Biochemist: What is the starting design, and how does it sit on its target, a bacterial CopG family transcriptional regulator?

Target: MAKKVTISIPDMLHEKLETWRESFNLSKMFQDAVVEAIQRKEEFQKRIREDLDLGQIIERLRSEKMQSETNSLEAGKNDGIRWAKTAHYDDLQYALHWSDLENAAKDSILGHYFTTNASLSRLLQSNTYCDPKYALSYLNGWKQGVEQFWEEIREKL

Starting minibinder: SNESARVKKLLLSFIYAEIKKILKREFGGEMSDEEIEEETQAFMKIAEQMNEDELMALLKALMNQ

The two are predicted to dock like this:
């Protein structure tokens, strides 16, 4: 009989996470990740609600959001061009016809790149708060970069 | 709305990849690929109930495992 470690995930939320607290196993690791996610969100929302100088904060955040969205798009474009320069021809053609951006990490051809080598994985790991929209902006930029590279070279092939 | 749904789906795709990576690293010698997929999908059912900000925090926590 093969030894099997089974992780029960349906009970990971809220009070049931406490029943796994004492176990040093994979289920505890997932429970701690979920608890941390919930606590971080609640602490952030509380901090926002307690700020009485909202008008100045909103104007600052609008400026930072615009800059961050532009930076994400441009970072994606630079990465797309860099990737395309070293991509095998078949992978380049695949990427040119690929449009399922919301499944990027699961993509059978491109997923490994996005989860390991792209600036996107570093953006998602950052300790600084990051609007999730930046991930999609990055991917839009990445696709544009691959397309730009292809447009510059295809007549010479 | 539309963009929010697409962003959530994208974040879920990254969480899926991270969970599979962790399970394969920790249990690849004991669990088949099918068993790893089953456990990953069970976790994903919990993750799908979370909003974008919770998914971002979850993903960051998983990436640090």
């Amino acid at each position: 009989m093969a030894k099997k470690v089974t992780i029960s995930i349906p009970d990971m939320l809220h009070e049931k996470l406490e029943t796994w607290r004492e176990s040093f196993n994979l289920s505890k690791m997932f429970q701690d990740a979920v608890v941390e996610a919930i606590q971080r969100k609640e602490e952030f929302q509380k901090r926002i609600r307690e700020d009485l100088d909202l008008g100045q904060i909103i104007e600052r955040l609008r400026s930072e959001k615009m800059q961050s969205e532009t930076n994400s798009l441009e970072a994606g474009k630079n990465d797309g061009i860099r990737w395309a320069k070293t991509a095998h021809y078949d992978d380049l053609q695949y990427a040119l016809h690929w449009s399922d951006l919301e499944n990027a990490a699961k993509d059978s051809i491109l997923g490994h790149y996005f989860t390991t080598n792209a600036s996107l994985s570093r953006l998602l790991q950052s300790n600084t708060y990051c609007d999730p929209k930046y991930a999609l902006s990055y991917l839009n930029g990445w696709k544009q970069g691959v397309e730009q590279f292809w447009e510059e070279i295809r007549e010479k092939l | 709305s539309n963009e929010s749904a697409r962003v959530k789906k994208l974040l879920l795709s990254f969480i899926y990849a991270e969970i599979k990576k962790i399970l394969k690293r920790e249990f690849g010698g004991e669990m088949s690929d099918e068993e790893i997929e089953e456990e990953t999908q069970a976790f994903m059912k919990i993750a799908e109930q979370m909003n974008e900000d919770e998914l971002m925090a979850l993903l960051k926590a998983l990436m640090n495992q």

Structural biologist: Structures and outcomes here are computed rather than measured, with each effect drawn from comparing predicted interfaces. The binder has 65 residues in three helices. On helix 1, Val7, Leu10 and Phe14 cover a largely nonpolar target surface including Leu124, Pro132 and Leu136. Helix 2 sets Phe43 against target Phe30, and helix 3 brings Met56, Leu59 and Met63 to target Leu124.

Biochemist: Step 1 is p.Arg6Asn + p.Lys9Gln + p.Glu35Tyr. What happens?

Structural biologist: Arg6 forms a salt bridge with target Glu102 and touches Leu136, Lys9 also meets that glutamate, and Glu35 has no steady partner. The variant ranks lower than the start and cannot be placed reliably. Removing positive charges beside a glutamate may be the cost.

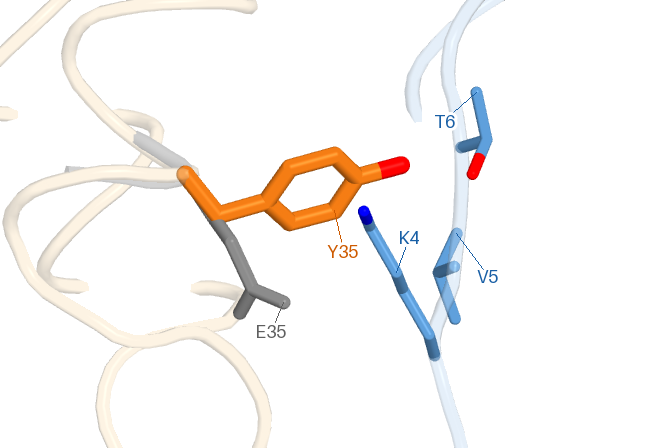
Binder p.Glu35Tyr on the earlier pose, with the old side chain gray, the new one orange, and target Lys4, Val5 and Thr6 blue. Throughout, dashed lines are the polar contacts of just the one model drawn; the text goes by what most predictions agree on, which may be fewer bonds.

Biochemist: Step 2 is p.Leu10Tyr + p.Glu35Trp + p.Phe43Asn.

Structural biologist: Leu10 nestles among target Glu102, Ala135, Leu136 and Leu139, Phe43 meets target Phe30, and Glu35 is free. This ranks lower, with no dependable pose. Tyrosine may crowd the leucine's site, while asparagine gives up aromatic packing.

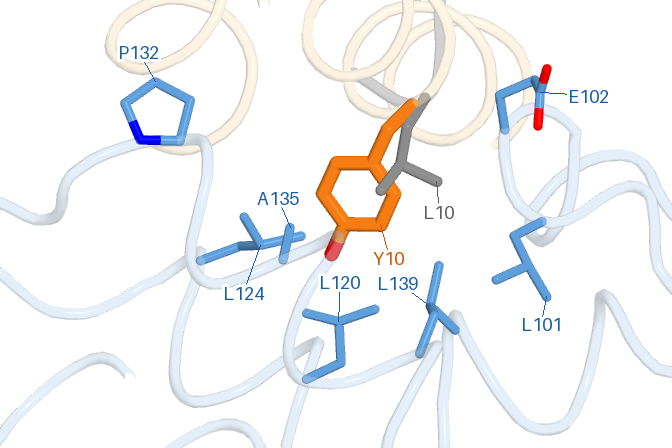
Binder p.Leu10Tyr on the earlier pose, with target Glu102, Ala135 and Leu139.

Biochemist: And step 3, p.Glu3Arg + p.Leu10Asp?

Structural biologist: Glu3 grazes target Lys133 and Leu136, beside Leu10's site. Predicted binding is weaker and the placement uncertain. Burying a carboxylate among leucines is the likelier problem.

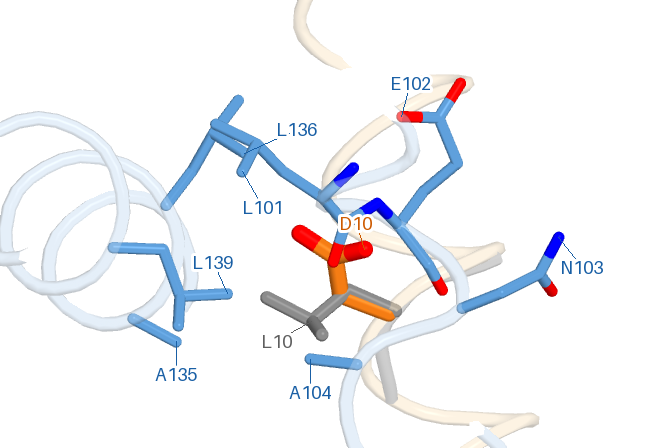
Binder p.Leu10Asp on the earlier pose, with target Glu102, Leu136 and Leu139.

Biochemist: Step 4 pairs p.Glu39Ile + p.Ala61Asp.

Structural biologist: Neither Glu39 on helix 2 nor Ala61 on helix 3 holds a steady target contact. The pair ranks lower and has no clear pose, which the starting contacts do not explain.

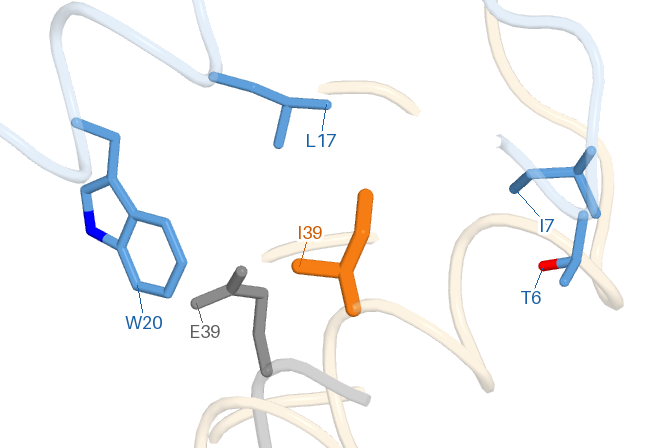
Binder p.Glu39Ile, with target Ile7, Leu17 and Trp20.

Biochemist: What about step 5, p.Leu10Ala + p.Phe14Tyr + p.Leu62Arg?

Structural biologist: Leu10 fills its nonpolar site, Phe14 lies against target Ala105, Phe114, Leu120 and Leu124, and Leu62 meets target Phe30. The variant ranks lower, without a trustworthy pose. Shrinking one hydrophobic side chain and making two more polar probably erodes the packing.

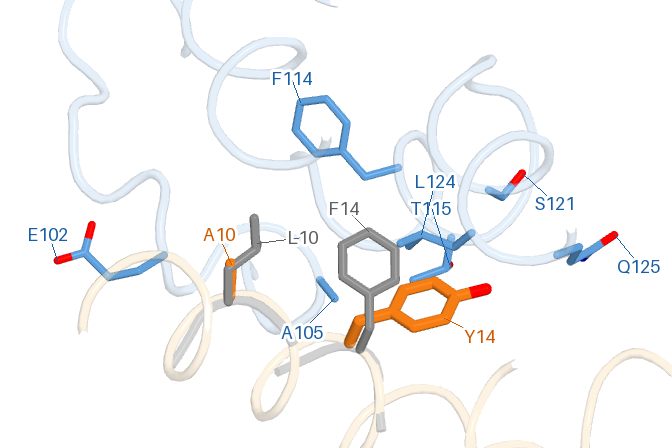
Binder p.Leu10Ala + p.Phe14Tyr on the earlier pose, with target Glu102, Phe114 and Leu124.

Biochemist: Step 6 is p.Phe43Tyr + p.Glu54Thr.

Structural biologist: Phe43 rests on target Phe30, while Glu54 on helix 3 only brushes target Ala37 and Ile38. This design is predicted to bind more tightly and becomes the running best. Tyr43 meets target Trp20 and Leu26, and Thr54 settles on target Ala33 and Val34. Compact threonine may suit that nonpolar patch better than glutamate, though either mutation could supply the gain.

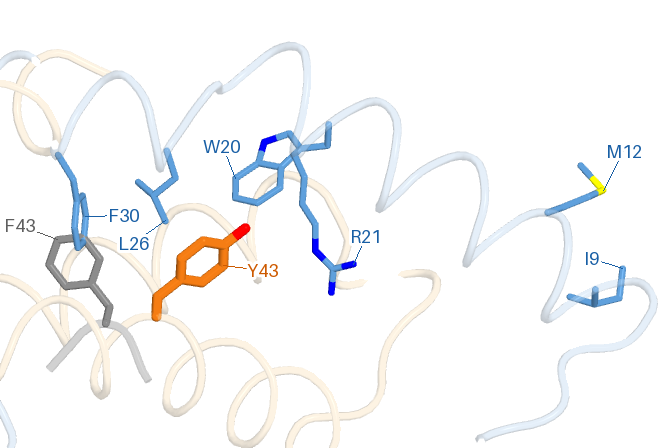
Binder p.Phe43Tyr, with target Trp20, Leu26 and Phe30.

Biochemist: From there, step 7 makes p.Glu3Phe + p.Arg6Pro + p.Ser13Ala.

Structural biologist: Glu3 touches target Lys133, Arg6 pairs with target Glu102, and Ser13 hydrogen-bonds to that glutamate's backbone. The result ranks far lower and cannot be positioned with confidence. Proline probably disturbs helix 1, and neither polar side-chain link can survive.

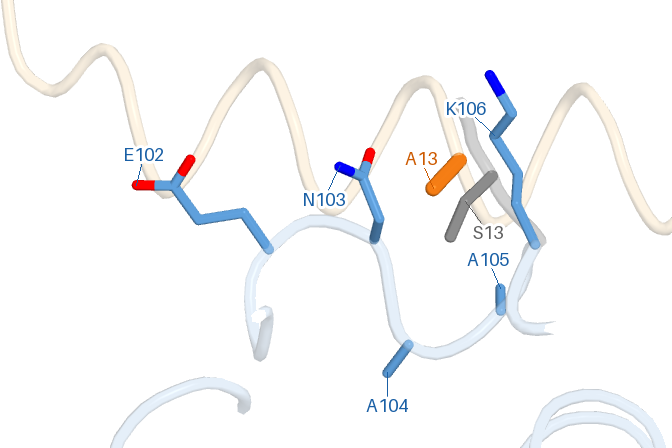
Binder p.Ser13Ala, with target Glu102, Asn103 and Lys106.

Biochemist: Step 8 is p.Phe14Ile + p.Glu39Trp + p.Asp53Tyr.

Structural biologist: Phe14 occupies the patch around target Phe114, Glu39 now forms a salt bridge with target Arg21, and Asp53 skims target Ala37, Arg40 and Lys41. Predicted binding is far weaker, with no settled pose. Losing the ring's packing and the charge pair could both matter.

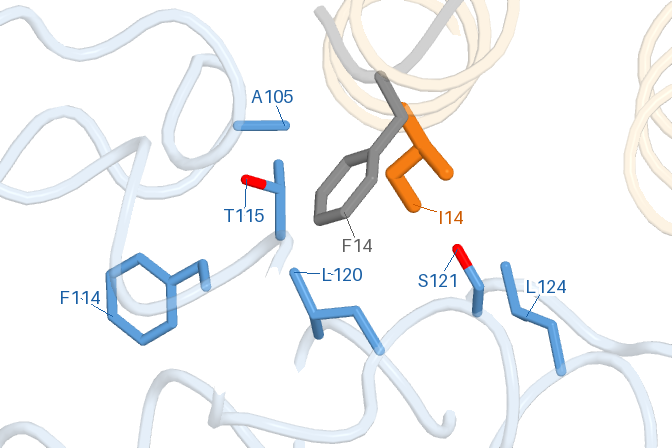
Binder p.Phe14Ile, with target Phe114, Leu120 and Leu124.

Biochemist: How does step 9, p.Leu10Lys + p.Phe27Trp, fare?

Structural biologist: Leu10 still adjoins target Leu136 and Leu139, and Phe27, late in helix 1, meets target Leu17 and Trp20. This ranks far lower, and its placement is unresolved. A charge at position 10 again seems unsuitable, and tryptophan's bulk may add strain.

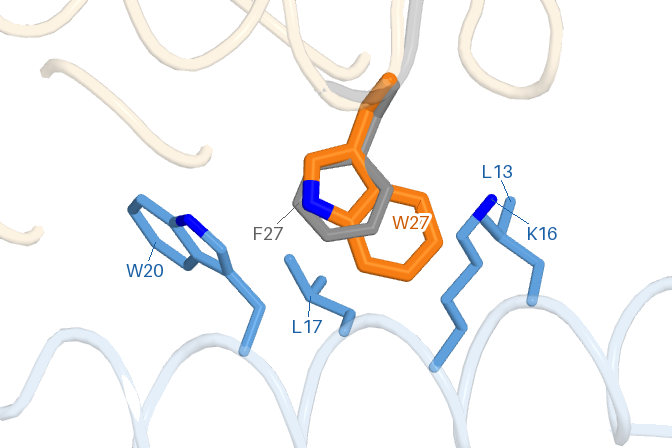
Binder p.Phe27Trp on the earlier pose, with target Leu13, Leu17 and Trp20.

Biochemist: Step 10 is p.Leu10Ile + p.Glu52Ser + p.Ala61Lys.

Structural biologist: Besides its packing, Leu10 shares a backbone hydrogen bond with target Glu102. Loop residue Glu52 touches target Pro132, and Ala61 hardly reaches target Met29. The design ranks far higher, so all three mutations join the running best. Ile10 keeps the packing without that hydrogen bond, and Ser52 stays on the proline. Lys61 lies along target Met29 and Asp32 and forms a salt bridge with Glu36, while binder Met56 gains target Leu124. Lysine plausibly complements this acidic stretch, but its contribution is not isolated.

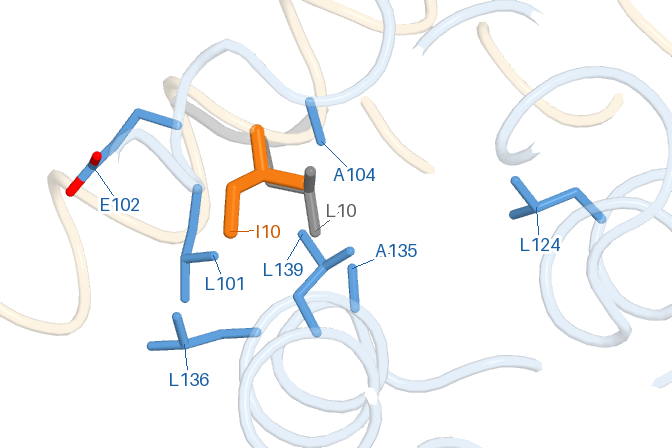
Binder p.Leu10Ile, with target Glu102, Ala135, Leu136 and Leu139.

Biochemist: Next is step 11, p.Ala57Val + p.Met63Phe.

Structural biologist: On helix 3, Ala57 faces target Ala33, and Met63 spans target Ser121, Leu124 and Gln125. The variant ranks lower. Val57 adds target Glu36 and Ala37, but Phe63 loses the serine, and binder Ser13 and Asn64 each lose a hydrogen bond to the target backbone. The bulkier side chains may unsettle the fit.

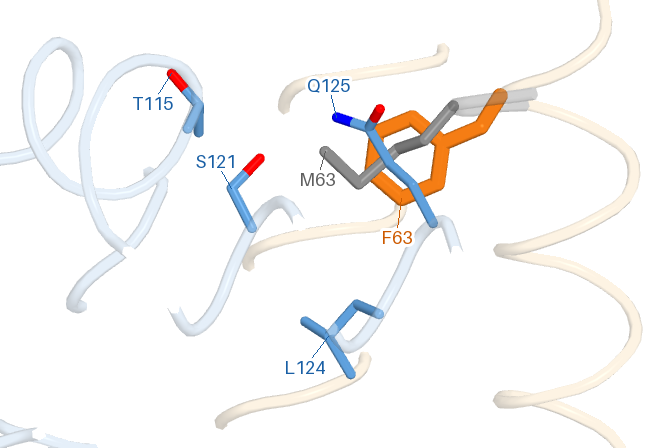
Binder p.Met63Phe, with target Ser121, Leu124 and Gln125.

Biochemist: Step 12 is p.Glu3Val + p.Met31Phe + p.Asn64His.

Structural biologist: Glu3 touches target Leu136, loop residue Met31 has no steady partner, and Asn64 hydrogen-bonds to the backbone of target Gln125. This is predicted to bind far more weakly. His64 keeps that bond and adds one to target Asn127, but Val3 scarcely reaches the leucine and the binder shifts. Tyr43 leaves target Trp20, and Lys61 and Leu62 leave target Met29, apparently outweighing the new bond.

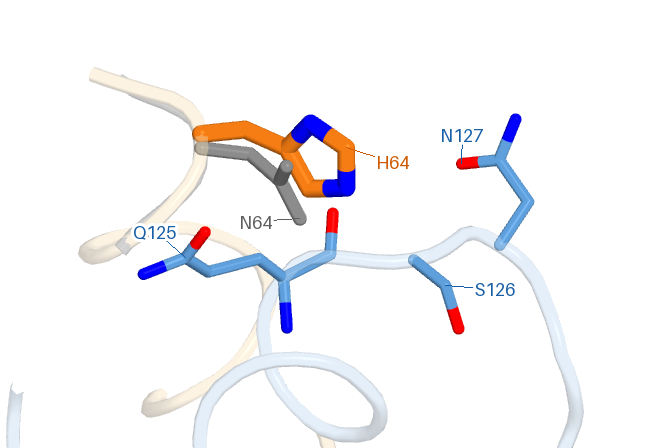
Binder p.Asn64His, the old binder overlaid on the new pose, with target Gln125, Ser126 and Asn127.

Biochemist: And step 13, p.Met56Asp + p.Leu62Thr?

Structural biologist: Met56 sits among target Leu124, Cys130 and Pro132, and Leu62 meets target Met29. The pair ranks far lower, with no reliable pose. Shorter, polar side chains probably serve these hydrophobic sites poorly.

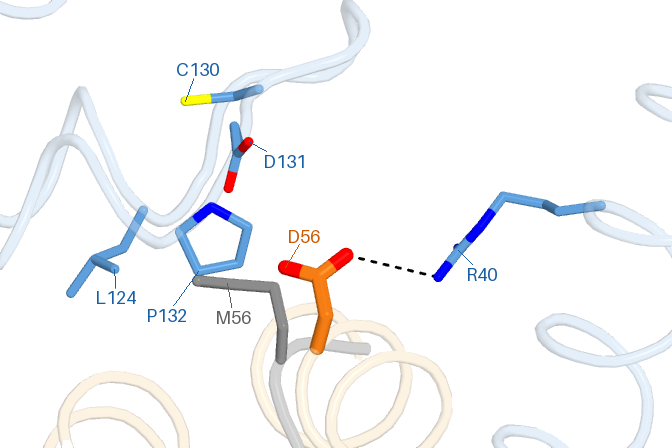
Binder p.Met56Asp, with target Leu124, Cys130 and Pro132.

Biochemist: Step 14 is p.Val7Met + p.Tyr43Phe + p.Met56Tyr.

Structural biologist: Val7 contacts target Pro132, Lys133 and Leu136, Tyr43 contacts target Trp20, Leu26 and Phe30, and Met56 sits as before. This ranks far lower. The binder shifts, Met7 misses target Leu136, and Phe43 has no steady contact. Tyr56 hydrogen-bonds to the target backbone at Thr128 and Cys130 but leaves Leu124. Larger residues at 7 and 56 may displace the binder.

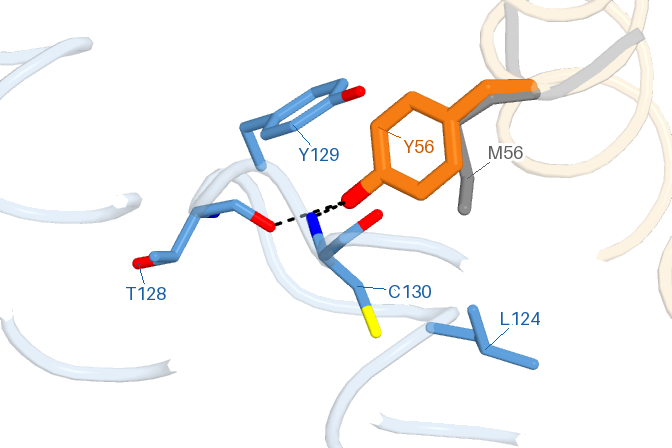
Binder p.Met56Tyr, the old binder overlaid on the new pose, with target Leu124, Thr128, Tyr129 and Cys130.

Biochemist: What does step 15, p.Ile10Leu + p.Ser52Gln + p.Thr54Val, do?

Structural biologist: Ile10 occupies the site by target Leu139, Ser52 touches target Pro132, and Thr54 covers target Ala33 and Val34. Predicted binding is far weaker. The replacements keep those partners, and Leu10 regains its backbone hydrogen bond, so local contacts explain little. Elsewhere, despite some gains, Tyr43 loses target Trp20 and Met56 loses target Leu124, suggesting a subtly altered fit.

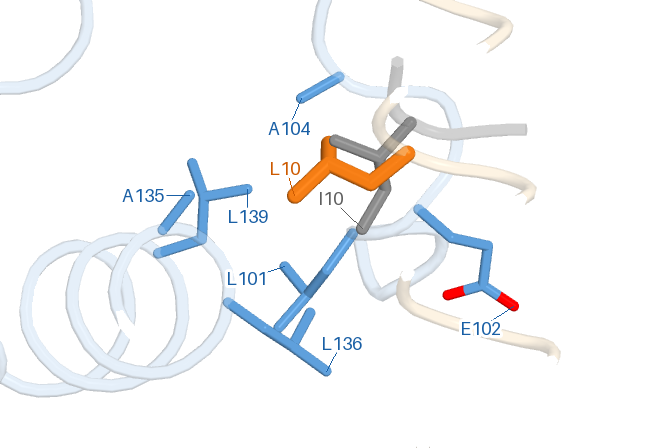
Binder p.Ile10Leu, with target Glu102, Leu136 and Leu139.

Biochemist: Step 16 is p.Glu18Gln + p.Glu30Lys + p.Ala42Gly.

Structural biologist: Glu18 and Glu30 on helix 1 lack steady contacts, and Ala42 on helix 2 touches target Trp20. The design ranks higher and becomes the running best. Lys30 just brushes that tryptophan, while Gln18 and Gly42 have no steady partners. Binder Glu26 gains target Phe24, and Tyr43 loses target Trp20, so that contact seems dispensable. The contacts leave the gain unexplained, though reduced negative charge might help.

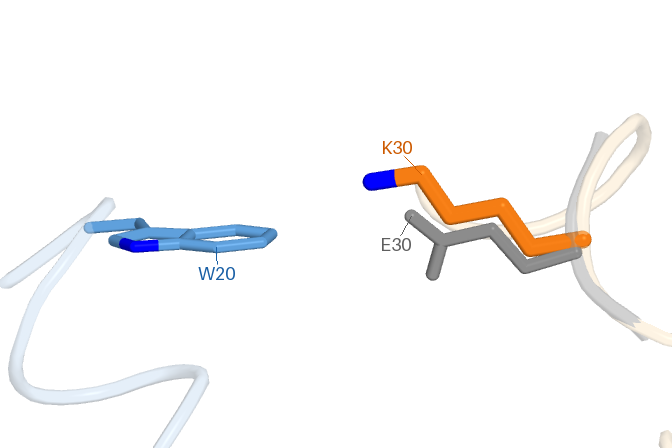
Binder p.Glu30Lys, the old binder overlaid on the new pose, with target Trp20.

Biochemist: Step 17 is p.Ile10Leu + p.Thr54Glu + p.Lys61Ala.

Structural biologist: Ile10 meets target Glu102, Leu136 and Leu139, Thr54 covers target Ala33, Val34 and Ala37, and Lys61 pairs with target Glu36. Restoring the starting residues ranks far lower. Leu10 recovers its backbone bond, but Glu54 misses target Ala33, Ala61 loses the salt bridge, and binder Lys60 comes near the like-charged target Arg40. Poorer packing and charge matching along helix 3 probably contribute.

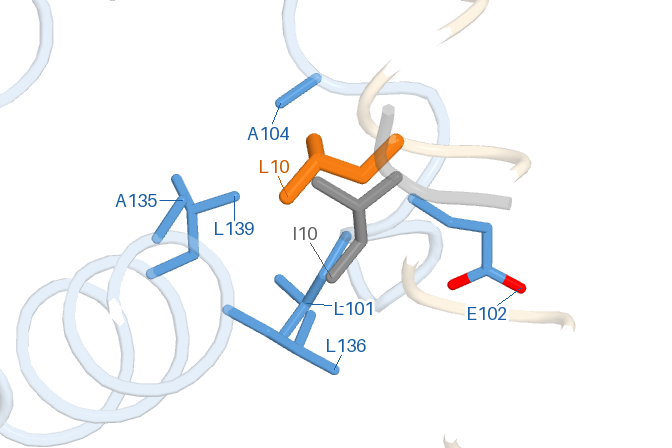
Binder p.Ile10Leu, with target Glu102, Ala135 and Leu139.

Biochemist: Which design is best overall?

Structural biologist: The one from step 16, which ranks far higher than the start and has a confidently predicted interface. It carries p.Leu10Ile + p.Glu18Gln + p.Glu30Lys + p.Ala42Gly + p.Phe43Tyr + p.Glu52Ser + p.Glu54Thr + p.Ala61Lys.

Final sequence: SNESARVKKILLSFIYAQIKKILKREFGGKMSDEEIEEETQGYMKIAEQMNSDTLMALLKKLMNQ

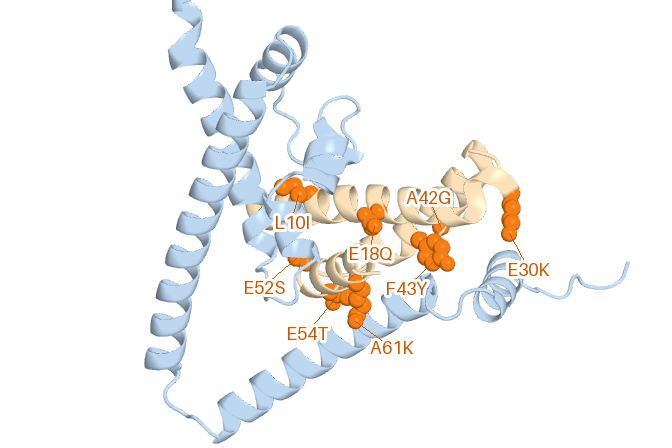
The whole final complex, with the target pale blue, the binder pale orange, and side chains that differ from the start as orange spheres.

Biochemist: So what does this target want from a binder?

Structural biologist: The mutations come in groups, so preferences at single positions are inferences. On helix 1, the predictions favor hydrophobic Val7, Ile10 and Phe14, with Arg6 and Ser13 making polar links to target Glu102. On helix 2, they favor Tyr43 against target Leu26 and Phe30. On helix 3, they favor compact Thr54 and Ala57 by target Ala33, flexible Met56 and Met63 around target Leu124, and positive Lys61 opposite target Glu36. They disfavor charge or a large size change at binder position 10, proline within helix 1, and polar replacements at 56 and 62. Extra bulk on helix 3's contact face also fares poorly in the predictions, even when it adds hydrogen bonds.